Q: An arginine stands on a loop beside a patch of mostly hydrophobic strand residues in our target, an Atu4866 domain-containing protein from Actinoplanes.

The target is: MRFHRHVDTTDLDAAGVPVGPWLSADGTVRLDIKTDGTYVGKVLGRKRPARGTYHLEDGVLTLDDDSGLHTPVTVRGDALEMAGHRLGRVAL

The starting binder, a nanobody, is: EVQLVESGGGLVEAGGSLRLSCVASGLTFDLYIMAWFRQVPGQEREFVSHISGSGGTTYYADSVKGRFTISRDNAKNAMYLQMNELKPDDTAVYYCAAIEDLFGASTDEDDYNFWGQGTQVTVSS

Computed backbone of the complex, before any changes:
Amino acid sequence: MRFHRHVDTTDLDAAGVPVGPWLSADGTVRLDIKTDGTYVGKVLGRKRPARGTYHLEDGVLTLDDDSGLHTPVTVRGDALEMAGHRLGRVAL
Amino acid sequence: EVQLVESGGGLVEAGGSLRLSCVASGLTFDLYIMAWFRQVPGQEREFVSHISGSGGTTYYADSVKGRFTISRDNAKNAMYLQMNELKPDDTAVYYCAAIEDLFGASTDEDDYNFWGQGTQVTVSS
């Protein structure tokens, strides 16, 4: 018997937040967007993960780093674009 | 090849001002956080300031806040540090550093990928 599971790669929460893990094609950038309003970002070659909160206003997702800097994130279908990187959803 | 070249260091009396410049090549400049670090011989590099790729967000170490101003001109691939009210404790080699503007900035020197060779700032009493 074949299991036919539908993996929903377009899951957004009720506010349109793209929760879950995201990864660049070359594996160098990982972004985990959590339901509790926080995120964790990892970049290959950096010792410490980036941490912070996010907010969504007028369709723009912004990552608010604990250092005080802000990164805008564009949701483009099944991808995120940020700072010149394109991230795809990690299958669960 | 990425190159960062600092200039504008020198000798200045306490209370004086200097403006440092860093010119970058070999990268898409507006995609990078630019930072200043400084180092006294025999000590670890100390974070001074950084600026987002767009220039819209800045951050300063407490020791320089209110006296130093970081800026950038993306048309010239240049970053600047205006240093006012200089103190003898500001004496150091100042380094320009760069990292991709992802998730905001790091104040940890180990996270920065590209470095200049440094410019000496000496503040006499």

How do they meet?

A: Every structure and binding outcome here is computed, not measured. Numbering runs sequentially along each chain, with no antibody scheme. The arginine is the target's R46, contacted by the binder's CDR3 through I99, E100, L102 and D111. Binder F103 lies among target V29, L31, Y39, G41, V43, A50, L63 and M82. Each mutant changes the binder and is compared with the parent, the best design so far.

Q: What does Y59→F do? This CDR2 tyrosine has no lasting contact with the target.

A: Predicted binding is essentially unchanged, so the parent stays. F59 just grazes target S67, and the lost hydroxyl seems dispensable.

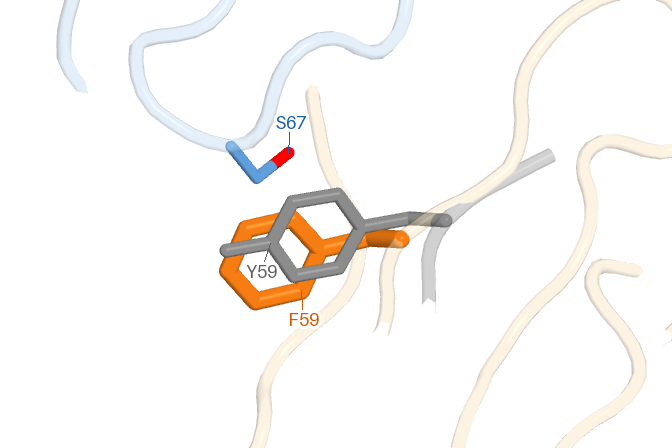
Y59→F beside target S67, with the old side chain gray, the new one orange and target residues blue. Here and below, any dashes link polar atoms that lie close in one sampled model; only those that persist from model to model count as bonds in the text.

Q: In CDR3, D110 rests against target K47 and forms a salt bridge with it. What about D110→N?

A: It is expected to make little difference and is not kept. N110 only brushes target G45 and K47. The salt bridge is probably worth little, as is common for exposed charge pairs.

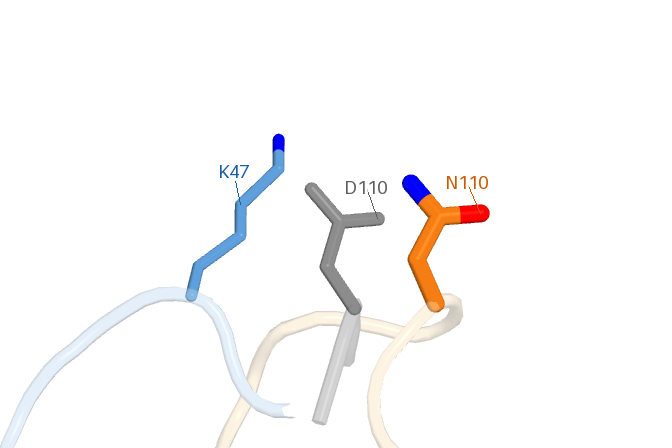
D110→N with target K47.

Q: And G104→I, where the CDR3 glycine lightly touches target R46, D65 and L69?

A: That is predicted to diminish binding, so glycine stays. No reliable bound arrangement emerges, perhaps because a bulky, branched side chain crowds this spot.

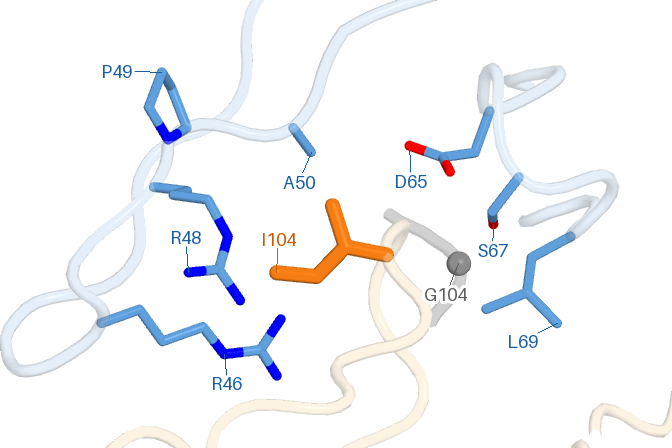
G104→I among target R46, A50, D65, S67 and L69.

Q: L102 in CDR3 sits against target V43, A83 and H85, and its backbone hydrogen-bonds to R46. How does L102→R fare?

A: The mutant is predicted to bind more weakly and is dropped. Its placement is uncertain, but a long, positive side chain probably suits neither the hydrophobic surface nor the neighboring target arginine.

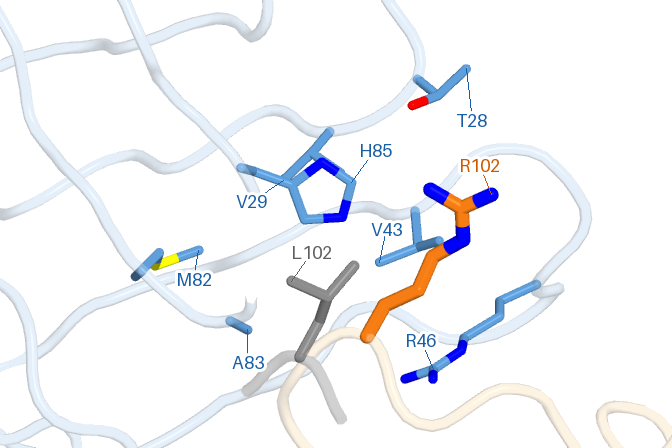
L102→R near target V29, V43, R46, A83 and H85.

Q: Its neighbor D101 only skims target T71 and A83. What comes of D101→Q?

A: It is predicted to boost binding greatly, and this mutant becomes the parent. Q101 lies against target L69. Removing a charge beside a hydrophobic surface may be the benefit, though contacts alone hardly explain its size: several disappear, including the backbone hydrogen bond from binder F103 to target T71.

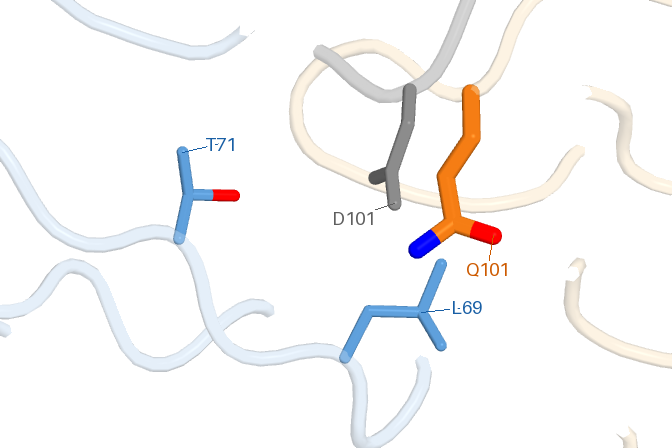
D101→Q with target L69 and T71.

Q: What about E100→D, Q101→Y and F103→Y together? E100 hydrogen-bonds to target H85 and, through its backbone, to R46. Q101 touches target L69, and F103 fills the hydrophobic patch.

A: The combination is expected to hurt badly and is discarded. The complex cannot be modelled with confidence. Burying a hydroxyl at 103 could be costly, but the three changes cannot be separated.

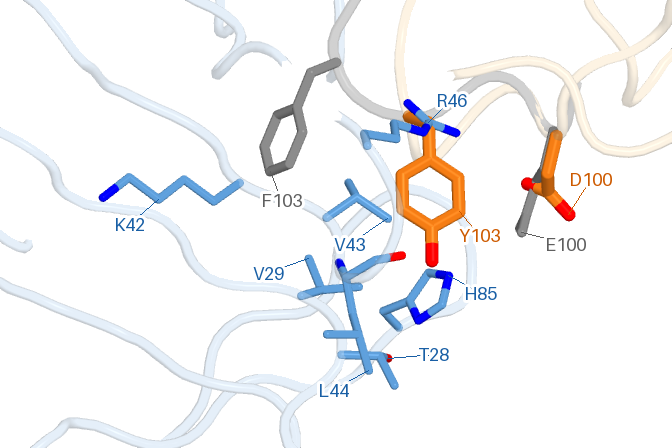
F103→Y and E100→D laid onto the parent's pose, near target V29, V43, R46 and H85.

Q: Back at G104, now in faint contact with target R46, A50, D65, S67 and L69, what does G104→S do?

A: This mutant is predicted to bind more tightly and is the new parent. Serine has the same light contacts, so they do not explain the gain. It may steady the loop while remaining small enough to fit.

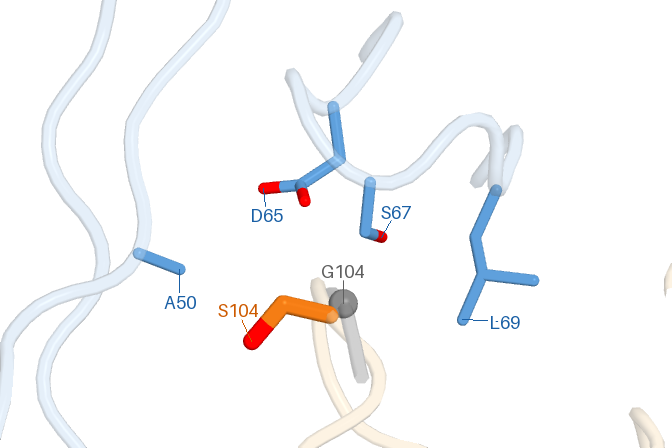
G104→S among target A50, D65, S67 and L69.

Q: S54 in CDR2 makes no consistent contact. Does S54→D matter?

A: Predicted binding stays about level, and the parent stands. The aspartate finds no steady partner on the target either.

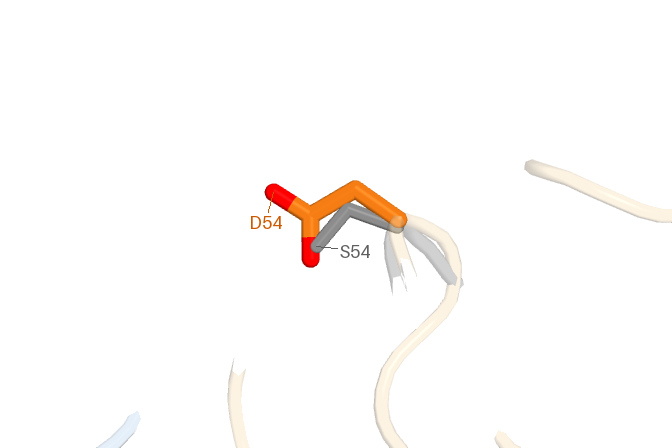
S54→D, with no target residue close enough to draw.

Q: Take L102→Y, F103→I and D110→S. L102 touches target V43 and H85 and bonds to R46, F103 occupies the patch, and D110 pairs with target K47.

A: Together they are predicted to diminish binding sharply, so none is kept. Y102 loses the backbone bond to R46, I103 no longer reaches target V29, L31 or V43, and S110 gives up the salt bridge. Binder E100 also loses its bond to target H85. An underfilled patch is a plausible cause, though no change is isolated.

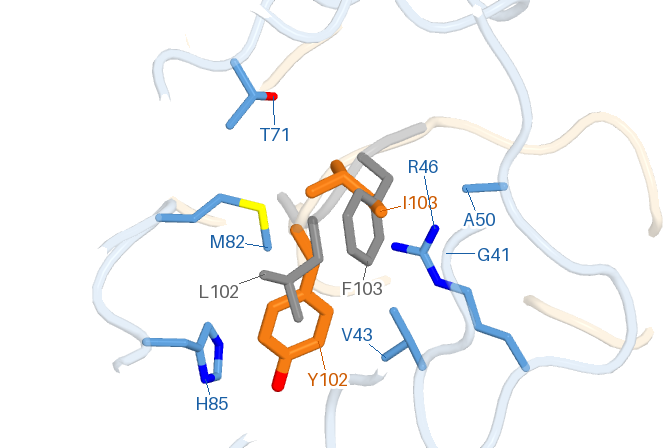
F103→I and L102→Y with target G41, V43, A50, M82 and H85.

Q: How about I99→E, E100→Q and S104→L? In CDR3, I99 leans on target R46, E100 bonds to R46 and H85, and S104 lightly touches its surroundings, including target A50 and D65.

A: Much weaker binding is predicted, and the parent remains. There is no trustworthy pose to inspect. Leucine may crowd position 104, as isoleucine seemed to, but the other changes could contribute.

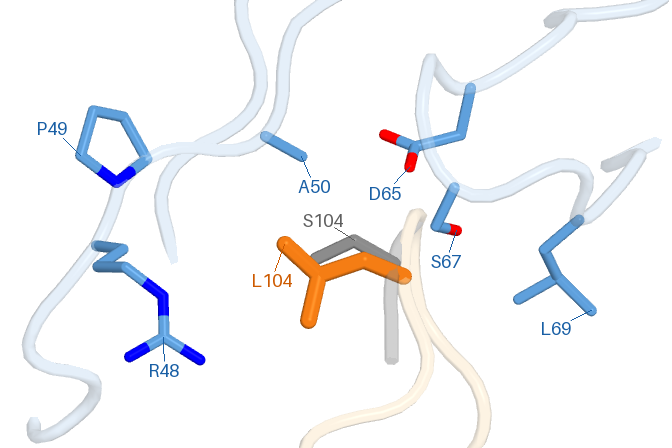
S104→L near target A50, D65, S67 and L69.

Q: And I99→W, Q101→V and D111→T? I99 and D111 both lie against target R46, D111 also hydrogen-bonds to the backbone of target K47, and Q101 rests on target L69.

A: This set is expected to hurt a great deal and is set aside. The prediction settles on no convincing complex. Disturbing two partners of R46 at once might be responsible, although the loss of Q101 could matter too.

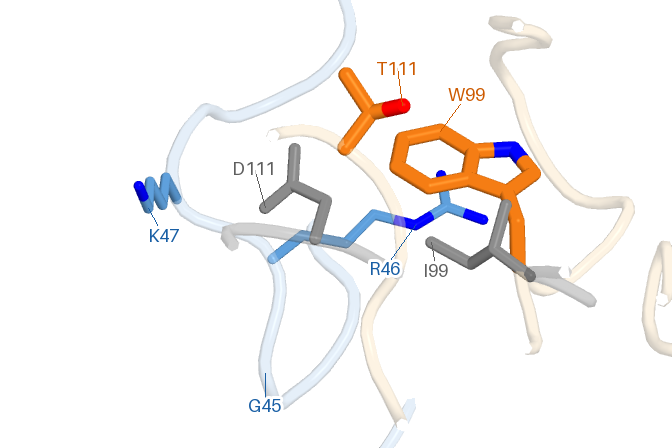
D111→T and I99→W beside target G45, R46 and K47.

Q: What happens with L102→F, F103→L and D108→A? L102 meets target V43, H85 and R46, F103 spans the patch, and D108, also in CDR3, grazes target K47 and R48.

A: The mutant is predicted to bind more weakly and is not carried forward. F102 shifts onto target V29, G41, K42, V43 and M82, while L103 touches only A50, L63, T71 and M82, and A108 skims R48. Binder residues 100 and 102 both lose their backbone bonds to R46, though S104 gains one. Moving the ring along by one position apparently fails to reproduce the original fit.

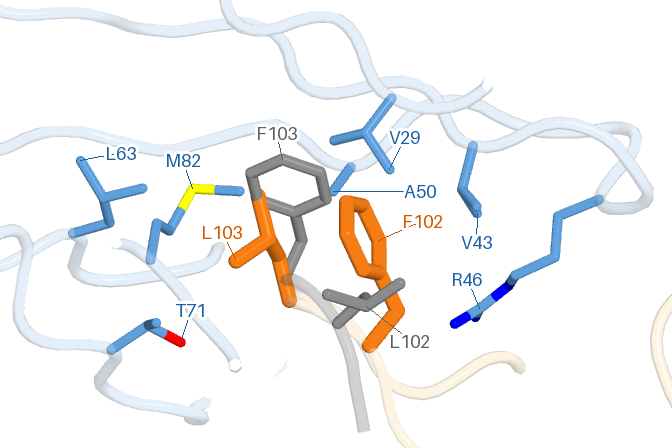
F103→L and L102→F with target V29, V43, R46, A50, L63 and M82.

Q: What of S104→I alone, given the serine's light contact with target R46, A50, D65, S67 and L69?

A: It is predicted to diminish binding markedly, so serine stays. I104 presses against target A50 and D65. Closer contact need not be favorable: a large hydrocarbon group may strain the loop or shield the aspartate from water without offering it a partner.

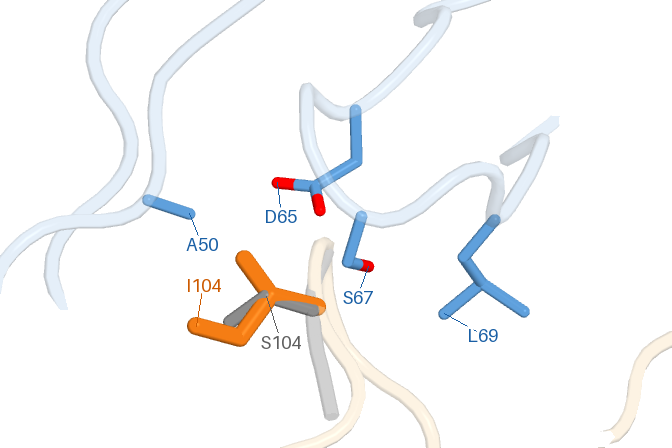
S104→I among target A50, D65, S67 and L69.

Q: A105 in CDR3 makes a backbone hydrogen bond to target S67. What does A105→L bring?

A: No real change in binding is expected, and the parent stays. L105 keeps the bond and reaches target L69, but binder T57 loses its contact with that leucine. The two effects may cancel.

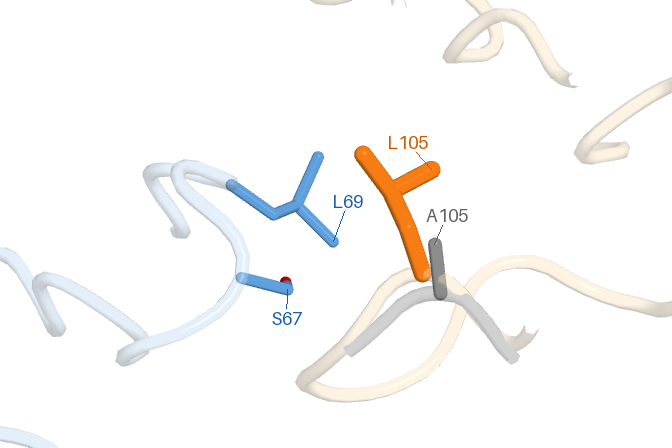
A105→L with target S67 and L69.

Q: And S104→T, replacing the serine that brushes target A50 and D65?

A: The mutant is predicted to bind about as well, so serine is retained. T104 touches target A50 and hydrogen-bonds to D65. Threonine branches like isoleucine, so the trouble with isoleucine is more likely its size or lack of a hydroxyl.

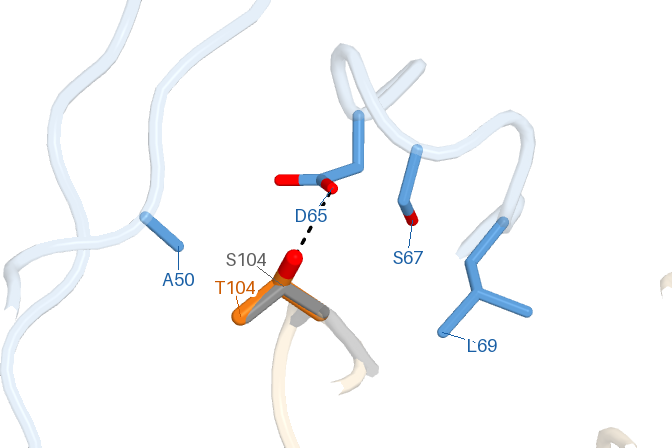
S104→T near target A50, D65, S67 and L69.

Q: Consider S54→D, T57→K and L102→V. S54 has no stable contact, T57 in CDR2 touches target L69, and L102 meets target V43, H85 and R46.

A: These are expected to help, and all three enter the parent. D54 still has no steady partner, while K57 lies along target G68 and L69. V102 keeps the R46 backbone bond and nestles against target V29, V43 and A83. Since S54→D alone was neutral, the gain probably comes from the lysine's reach, the valine's compact fit, or both.

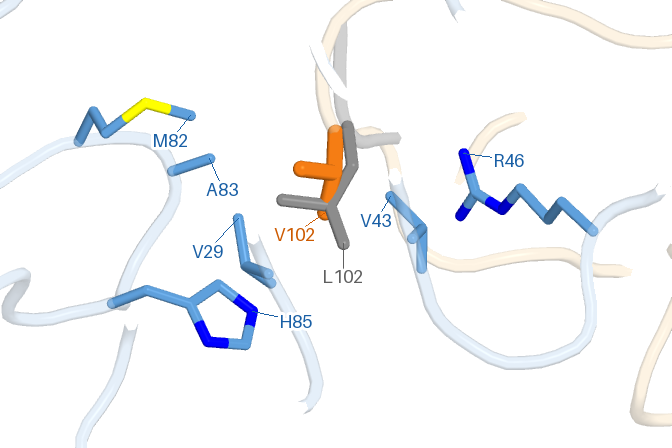
L102→V with target V29, V43, R46, A83 and H85.

Q: What about T58→I, I99→M and A105→L? T58 in CDR2 has no regular contact, I99 rests on target R46, and A105 now only skims target S67 and L69.

A: The trio is predicted to boost binding and gives the next parent. I58 remains without a steady contact, and M99 still lies against R46. L105 covers L69 and makes the backbone bond to S67, while binder S104 gains a hydrogen bond to target D65. A better-seated loop could explain the gain, but this mutant alone cannot assign credit.

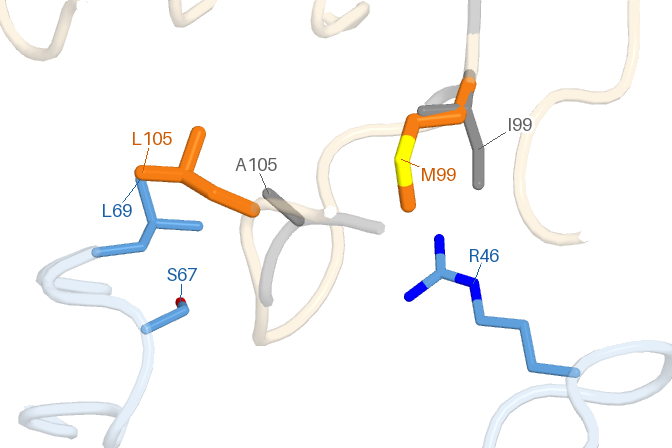
A105→L and I99→M with target R46, S67 and L69.

Q: Then what does the reversal L105→A do, with the leucine touching target L69 and bonding to S67?

A: It is expected to hurt, so leucine stays. A105 hardly reaches either residue, and the bond from binder S104 to target D65 disappears, although binder K57 regains L69. Leucine therefore appears to contribute here despite being neutral earlier, perhaps because the earlier parent made the S67 bond even with alanine.

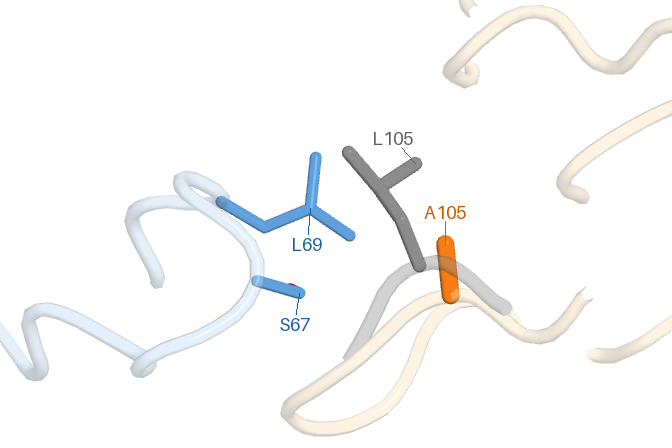
L105→A beside target S67 and L69.

Q: E100 still bonds to target H85 and, by its backbone, to R46. What does E100→D do on its own?

A: Predicted binding is much the same, and glutamate is kept. D100 preserves both bonds, so either acid seems to serve. That suggests the earlier loss with E100→D owed more to the accompanying tyrosines.

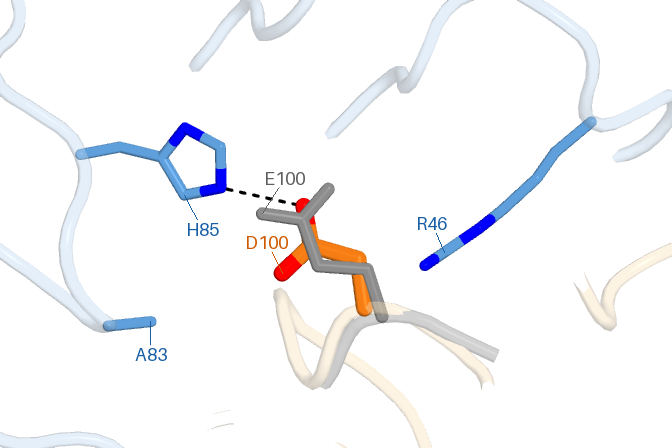
E100→D with target R46, A83 and H85.

Q: Which design is best overall?

A: The current parent, carrying S54→D, T57→K, T58→I, I99→M, D101→Q, L102→V, G104→S and A105→L. It is predicted to bind far more tightly than the start, with a confidently modelled interface.

Its sequence is: EVQLVESGGGLVEAGGSLRLSCVASGLTFDLYIMAWFRQVPGQEREFVSHISGDGGKIYYADSVKGRFTISRDNAKNAMYLQMNELKPDDTAVYYCAAMEQVFSLSTDEDDYNFWGQGTQVTVSS

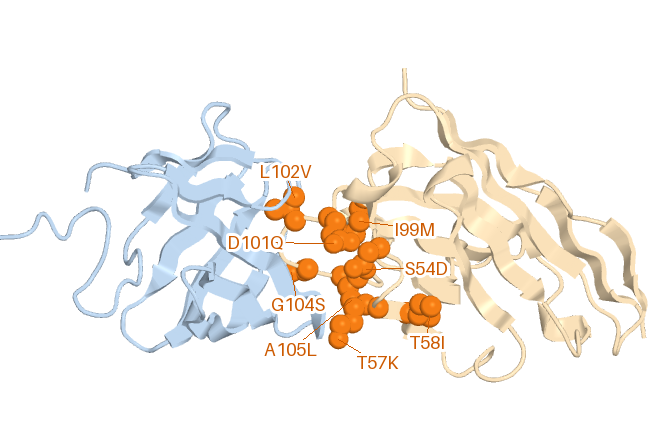
The final complex, with the target pale blue, the binder pale orange and side chains that differ from the start as orange spheres.

Q: What does this target want from a binder?

A: The predictions favor an interface carried by CDR3 residues 99 to 105. At its center, F103 fills the patch of target V29, L31, G41, V43, A50, L63 and M82. Every mutant replacing it fares worse, though always alongside other changes. Target R46 takes backbone hydrogen bonds from binder 100 and 102 and packing from methionine or isoleucine at 99.

The favored side chains are an acid at 100 for target H85, neutral glutamine at 101 against target L69, and valine or leucine at 102. Position 104 suits serine or threonine near target D65, and in the final setting 105 prefers leucine over alanine for covering L69. From CDR2, K57 adds a hydrogen bond to the backbone of target G68, while the salt bridge from binder 110 seems optional.

The predictions argue against aspartate at 101, arginine at 102 and a bulky hydrophobic residue at 104, and less certainly against aromatic rings at 102 or any replacement of F103.